# Nanobody design against Ligilactobacillus equi resolvase

Target, resolvase from Ligilactobacillus equi (possibly one domain of it): MLKPKEVSQILDVSVKTLQRWDAKGILVAQRTGHNRRFYSQDQIDKFLQNNSERLEIVSLKGLTSRQQAIIKDLLTDFRKANQVTR

Starting nanobody, numbered sequentially along the chain: QVQLVESGGGLVQAGGSLRLSCAASGSISRFNNMGWYRQAPGKQREVVATSNSRGDTSYADSVKGRFTISRDNDKNTVDLQMNNLKPEDTADYYCRAIRRPLPLPYSYYWGQGTQVTVSS

In silico complex, binder last:
Amino acid sequence: MLKPKEVSQILDVSVKTLQRWDAKGILVAQRTGHNRRFYSQDQIDKFLQNNSERLEIVSLKGLTSRQQAIIKDLLTDFRKANQVTR
Amino acid sequence: QVQLVESGGGLVQAGGSLRLSCAASGSISRFNNMGWYRQAPGKQREVVATSNSRGDTSYADSVKGRFTISRDNDKNTVDLQMNNLKPEDTADYYCRAIRRPLPLPYSYYWGQGTQVTVSS
């Protein structure tokens, strides 16, 4: 049984975001007999599976070796820019 | 590609201590969350302890006061100091790392696990 504070730390979102996701059906919380939100580990694992990075495959057929290299460098730069930690 | 490598498991007598270590390779960025999970035979996997990139920590009630999670964001490592071990702590222990590279969805990774056995 995971409390909202624990889930917020695991998923790196605020408790307010978890409340909003519950209301919208994105990640529906379970309720105790005292109407407090909780989550199962299975729910969090399934949420991560359903909201993980998707493998996208794009063919580079028809591009020159130089064009392919430029695309690969650009992808590398974008991925590094997106991975900045706080 | 990211790989998580656990170490430090083994056999220990009740009341003893072990230190688990998890090192992430193949990534130059930090993870939003790293943590330790465990699974005993015939039971569901449960969270033991987690640490986010801001230094917030969380512990399962069954391990509070006995286990301490520590994280080195520069080395992308997470350690679990386990003190006053009990037979009920016997399980396979897994490291997990989670990253959310906005605007992209989550990336998450599991280690292969390390066995901890606590004899009475």

All structures and binding outcomes here were computed, and none was tested by experiment.

## 1. Arginine 96 to glutamine, tyrosine 106 to methionine

Put simply, mutating arginine 96 to glutamine and tyrosine 106 to methionine was predicted to make the binder stick far less tightly than the starting design, which remained the incumbent (the best so far). In CDR3, Arg96 had formed a salt bridge with target Asp45. Tyr106 had packed against target Leu11, Phe47 and Leu48 and hydrogen-bonded to the backbones of Leu11 and Asn51. The variant could not be placed reliably, and losing either the charge or the aromatic ring could have been responsible.

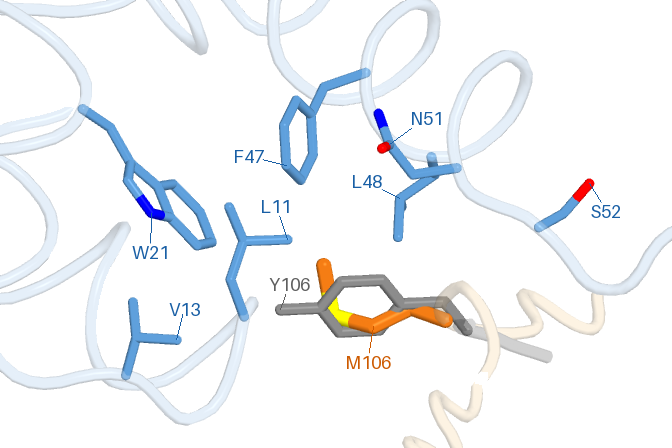
Tyrosine 106 to methionine, overlaid on the earlier pose near target Leu11, Phe47 and Leu48, with the old side chain gray, the new one orange and target residues blue. The close-ups each come from a single predicted structure, whose polar contacts are dashed; only those that persist from model to model count as bonds in the text.

## 2. Arginine 30 to glycine, leucine 102 to isoleucine

Our model estimated that arginine 30 to glycine with leucine 102 to isoleucine left binding about the same. Neither position, in CDR1 and CDR3 respectively, touched the target consistently before or after, which probably explained the tolerance. The incumbent stayed.

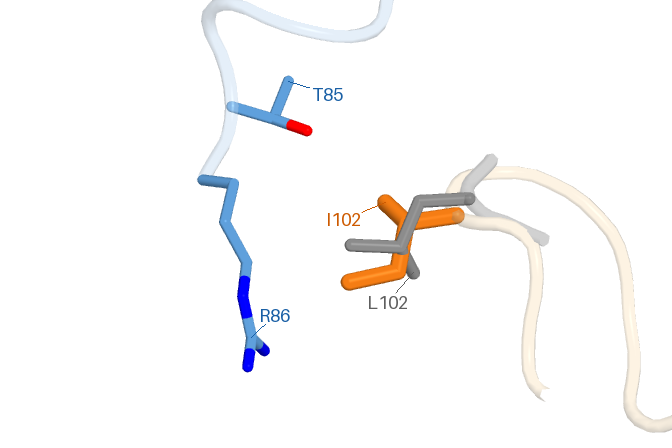
Leucine 102 to isoleucine near target Thr85 and Arg86, with the old binder overlaid on the new pose.

## 3. Arginine 54 to aspartate

The complex bearing arginine 54 to aspartate was predicted to be looser than the incumbent's. Arg54 in CDR2 had made a salt bridge with target Asp12. No dependable pose emerged, but the reversal presumably replaced that attraction with repulsion between two carboxylates. Arginine was kept.

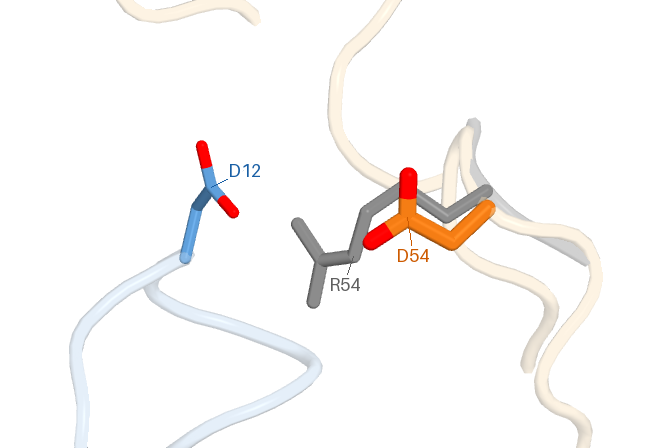
Arginine 54 to aspartate, with target Asp12.

## 4. Asparagine 33 to leucine

After asparagine 33 to leucine, the binder was expected to hold the target more loosely than the incumbent did. Asn33 in CDR1 had hydrogen-bonded to the backbone of target Gln9 and rested against Ile10. The variant's placement was uncertain, though leucine's similarly sized side chain could not have supplied that bond. The mutation was dropped.

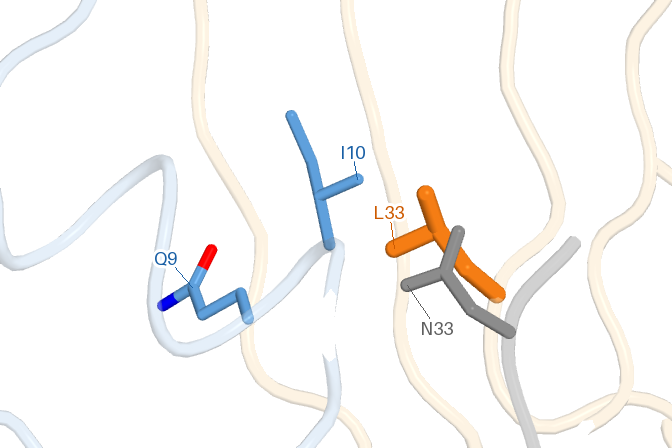
Asparagine 33 to leucine, with target Gln9 and Ile10.

## 5. Proline 105 to methionine

With proline 105 to methionine, predicted binding went up, and the variant became the incumbent. Pro105 in CDR3 had lain against target Ser52 and Glu53, whereas methionine only grazed Asn51. Its neighbor Leu104, however, gained packing against target Trp21. Removing proline's backbone constraint may have let the loop settle into that hydrophobic contact.

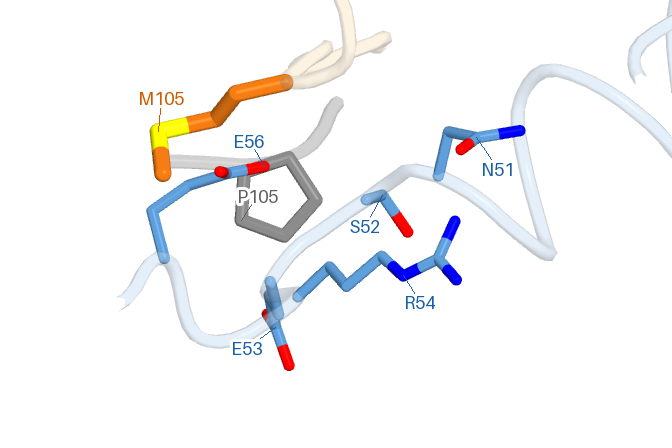
Proline 105 to methionine, with target Asn51, Ser52 and Glu53.

## 6. Proline 101 to leucine, leucine 102 to glycine

Proline 101 to leucine together with leucine 102 to glycine made the modeled binder stick much more tightly, and both were carried forward. Neither original CDR3 residue had made a lasting contact. Leu101 now leaned on target Glu53, Gly102 stayed clear, and binder Leu104 added a contact with target Ile26. A more flexible loop may have seated Leu104 better, though this step did not separate the two mutations.

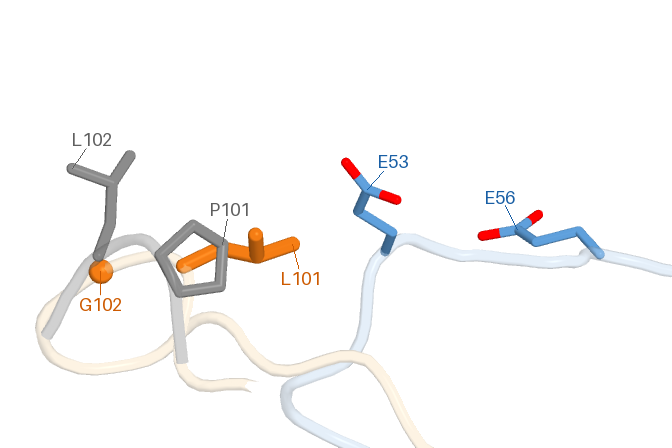
Proline 101 to leucine and leucine 102 to glycine, with target Glu53 and Glu56.

## 7. Threonine 50 to alanine

Our model estimated that threonine 50 to alanine sharply diminished binding, so the incumbent stood. Thr50 in CDR2 had only brushed target Gln9 and Ile10. Alanine lost that touch, and the binder's framework Val47 lost its contact with target Leu2. These small losses hardly explained so large a drop; threonine may also have supported the shape of the binding face.

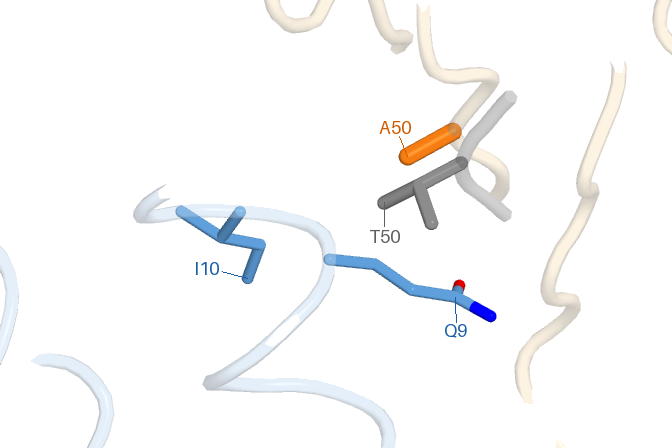
Threonine 50 to alanine, with target Gln9 and Ile10.

## 8. Serine 58 to phenylalanine, methionine 105 to leucine

The complex bearing serine 58 to phenylalanine and methionine 105 to leucine was likely no different in predicted strength from the incumbent's. Ser58 in CDR2 had skimmed target Glu6 and Gln9. Phenylalanine packed against target Leu2 and Glu6, but binder Val47 lost Leu2, perhaps an even trade. Leu105 rested on target Glu53, as Met105 had by this stage. Neither mutation was kept.

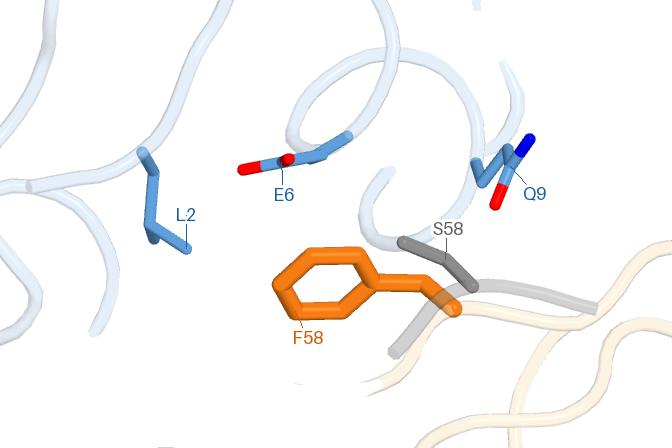
Serine 58 to phenylalanine, with target Leu2, Glu6 and Gln9.

## 9. Asparagine 33 to arginine, serine 58 to lysine

After asparagine 33 to arginine and serine 58 to lysine, the binder was predicted to hold on far more loosely than the incumbent, and both were discarded. The model found no trustworthy pose. Long, positive side chains had replaced Asn33, with its bond to the target's Gln9 backbone, and Ser58, lightly touching target Glu6 and Gln9. The result agreed with step 4 on the value of Asn33, but lysine could have contributed too.

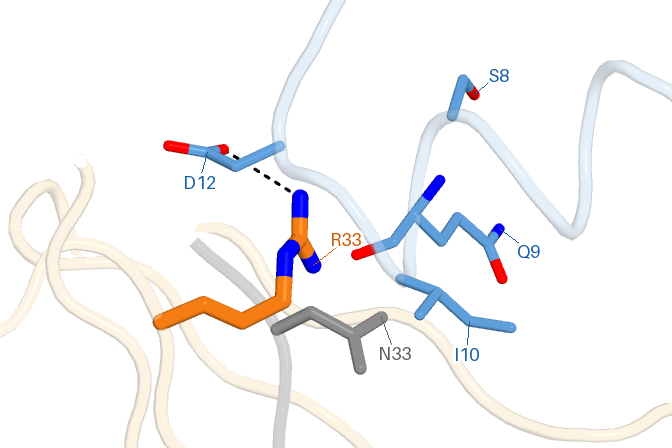
Asparagine 33 to arginine, with target Ser8, Gln9, Ile10 and Asp12.

## 10. Serine 58 to arginine

With serine 58 to arginine alone, computed binding went down. Arginine packed against target Glu6 and Gln9, which serine had scarcely reached, but formed no salt bridge with the glutamate. Since phenylalanine had been tolerated in step 8, an unpaired positive charge near target Lys5 seemed a likelier cause than bulk. Serine stayed.

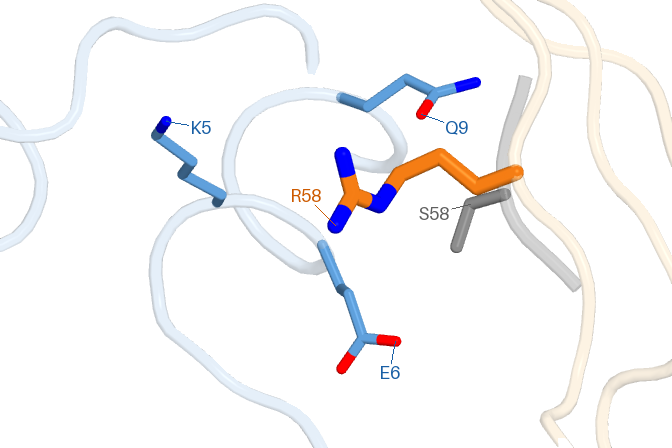
Serine 58 to arginine, with target Lys5, Glu6 and Gln9.

## 11. Serine 107 to glutamate, tyrosine 108 to aspartate

Put simply, serine 107 to glutamate with tyrosine 108 to aspartate left the modeled binder sticking about as before, and the incumbent was unchanged. CDR3 position 107 had no stable contact in either form. Tyr108 had covered target Leu48, Gln49 and Ser52, while aspartate retained only Leu48. Binder Arg100 gained contacts with target Asp12 and Val13. Either these compensated or the tyrosine ring had contributed little.

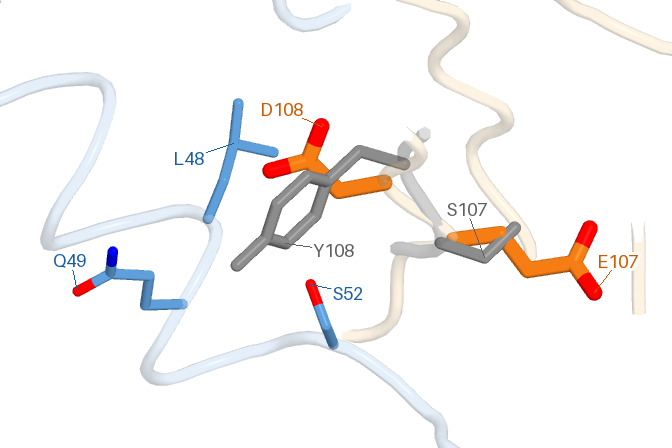
Serine 107 to glutamate and tyrosine 108 to aspartate, with target Leu48, Gln49 and Ser52.

## 12. Proline 103 to methionine

Our model estimated that proline 103 to methionine did not appreciably change binding. Both residues made only glancing contact with target Trp21, so the longer side chain apparently found nothing more to grip from this part of CDR3. Proline was retained.

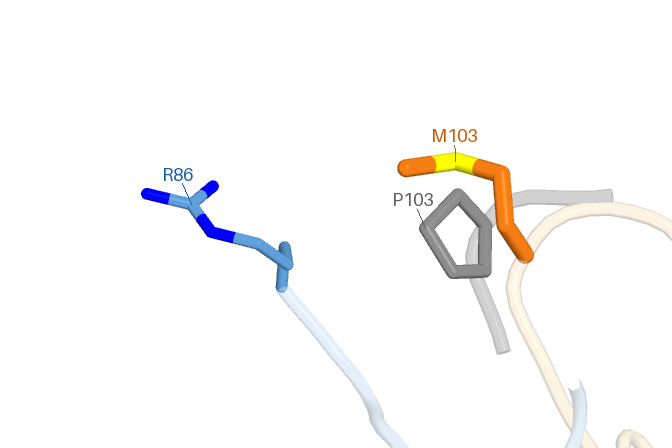
Proline 103 to methionine, with target Arg86.

## 13. Leucine 101 to proline, tyrosine 108 to alanine

The complex bearing leucine 101 to proline and tyrosine 108 to alanine was predicted to be tighter, and this variant became the incumbent. Leu101 had packed against target Glu53; the restored proline just grazed Glu53, Asn82 and Val84. Ala108 kept target Leu48 while giving up Gln49 and Ser52, and binder Ser107 gained a hydrogen bond to target Glu53. Smaller side chains may have let the loop sit closer, though neither mutation could be credited alone. The reversion showed that Leu101 was dispensable in this setting.

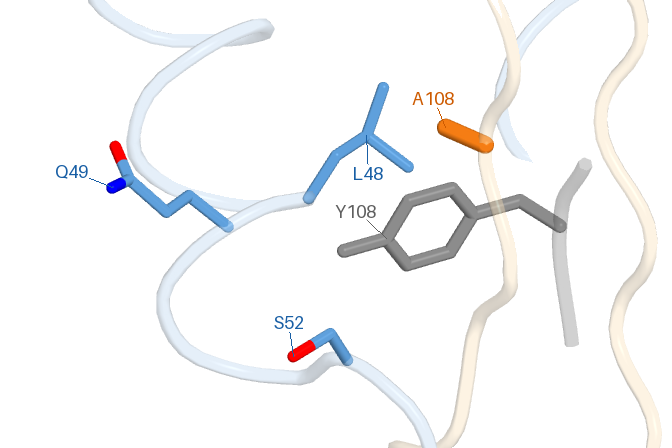
Tyrosine 108 to alanine, with target Leu48, Gln49 and Ser52.

## 14. Arginine 100 to proline, glycine 102 to isoleucine

After arginine 100 to proline and glycine 102 to isoleucine, the binder was expected to hold on much more loosely, so the incumbent remained. Arg100 had hydrogen-bonded to the backbones of target Asp12 and Thr85 and packed against Val84, while Gly102 had lightly touched target Asn82 and Val84. The variant had no reliable pose. Proline could not donate such bonds, and both mutations probably stiffened CDR3. Isoleucine had seemed harmless in step 2, but there it replaced leucine in an earlier loop.

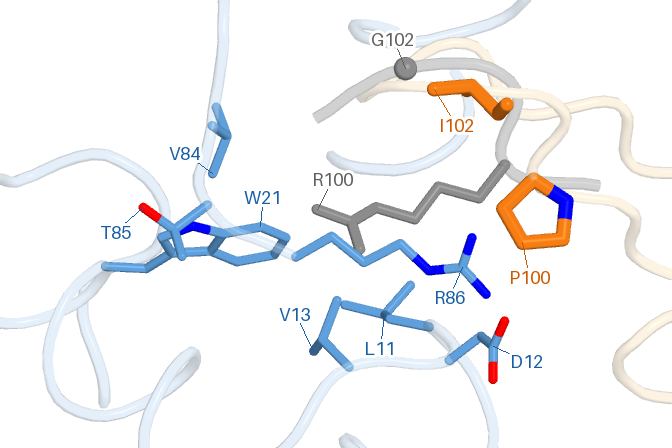
Arginine 100 to proline and glycine 102 to isoleucine, with target Asp12, Val84, Thr85 and their neighbors.

## 15. Asparagine 32 to arginine, glycine 102 to lysine

With asparagine 32 to arginine and glycine 102 to lysine, predicted binding fell, and neither was adopted. In CDR1, Arg32 still packed against target Asp12 and traded asparagine's hydrogen bond to it for a salt bridge. Lys102 lost glycine's faint contacts, and binder Leu104 came away from target Ile26. The new bridge may have added little because binder Arg54 already paired with Asp12, while replacing glycine may have unsettled the loop.

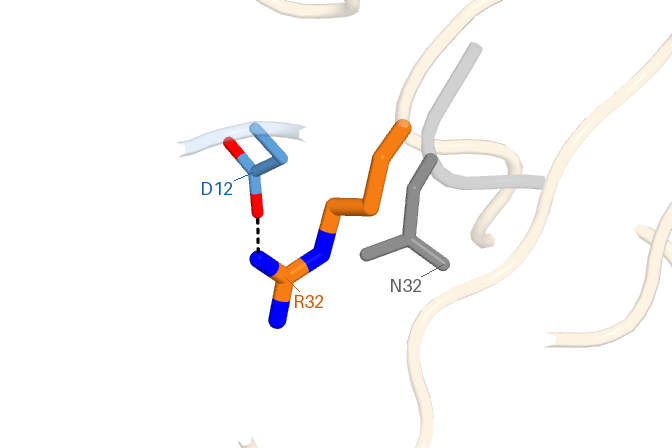
Asparagine 32 to arginine, with target Asp12.

## 16. Tyrosine 106 to tryptophan

Tyrosine 106 to tryptophan made the binder stick less tightly in the model, and tyrosine was kept. Tryptophan preserved the hydrogen bonds to the backbones of target Leu11, Asn51 and Glu53 and extended the packing to Trp21 and Asn51. Binder Pro103 also reached target Thr85. However, binder Leu104 lost target Ile26 and Phe47, and binder Ala108 lost target Leu48. The larger ring seemed to gain its contacts by displacing its neighbors.

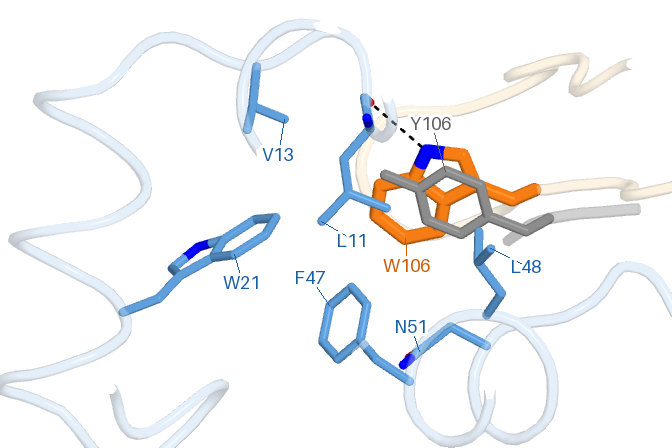
Tyrosine 106 to tryptophan, with target Leu11, Trp21, Phe47, Leu48 and Asn51.

## 17. Alanine 108 to methionine

Our model estimated that alanine 108 to methionine diminished binding, and the incumbent stayed. Both residues packed against target Leu48, and binder Ser58 even gained a hydrogen bond to target Glu6, so the contacts did not explain the decline. Together with steps 11 and 13, it suggested that extra bulk here offered no benefit.

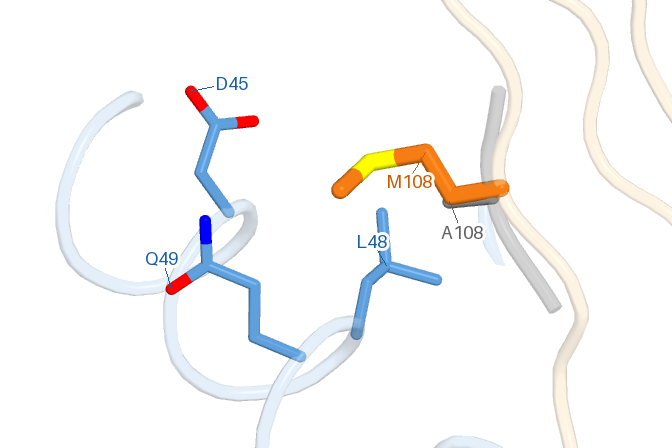
Alanine 108 to methionine, with target Asp45, Leu48 and Gln49.

## The final design and what the target favored

The best design came from step 13: QVQLVESGGGLVQAGGSLRLSCAASGSISRFNNMGWYRQAPGKQREVVATSNSRGDTSYADSVKGRFTISRDNDKNTVDLQMNNLKPEDTADYYCRAIRRPGPLMYSAYWGQGTQVTVSS

It had a confidently modeled interface and was predicted to bind far better than the start. Its net mutations all lay in CDR3: leucine 102 to glycine, proline 105 to methionine and tyrosine 108 to alanine.

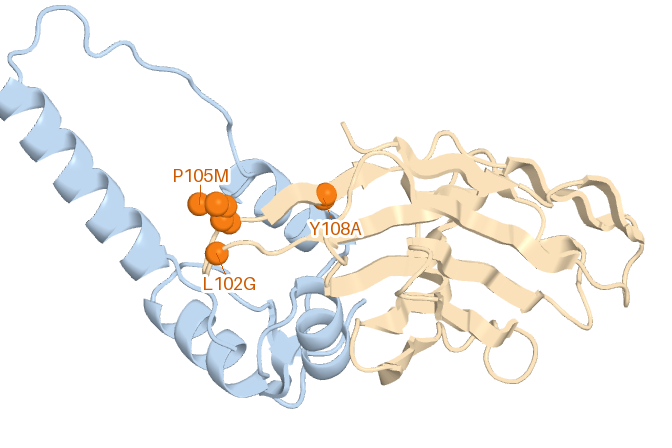
The final complex, with the target pale blue, the binder pale orange and side chains that differ from the start as orange spheres.

The predictions favored a CDR3 fitted to the target's hydrophobic patch. Binder Tyr106 covered target Leu11, Phe47 and Leu48, binder Leu104 met target Trp21, Ile26 and Phe47, and binder Ile98 added packing on target Leu48. Around these, the favored loop had glycine at 102, a flexible nonpolar residue in place of proline at 105 and a small residue at 108, although the mutations to glycine and alanine were only tested in pairs.

Polar contacts surrounded the patch. Binder Arg54, Arg96 and Arg99 paired with target Asp12, Asp45 and Glu53, respectively, while binder Asn32 and Ser107 hydrogen-bonded to target Asp12 and Glu53. Binder Asn33 and Arg100 donated hydrogen bonds to the target's backbone. Of these, single mutations directly supported Arg54 and Asn33, as one also did for the lightly contacting Thr50.

The predictions argued against a negative charge at binder position 54, a positive one at 58, leucine at 33, alanine at 50, and enlarging Tyr106 or Ala108. Added contacts were no guarantee of better modeled binding, particularly when Leu104 lost its hold on the hydrophobic patch.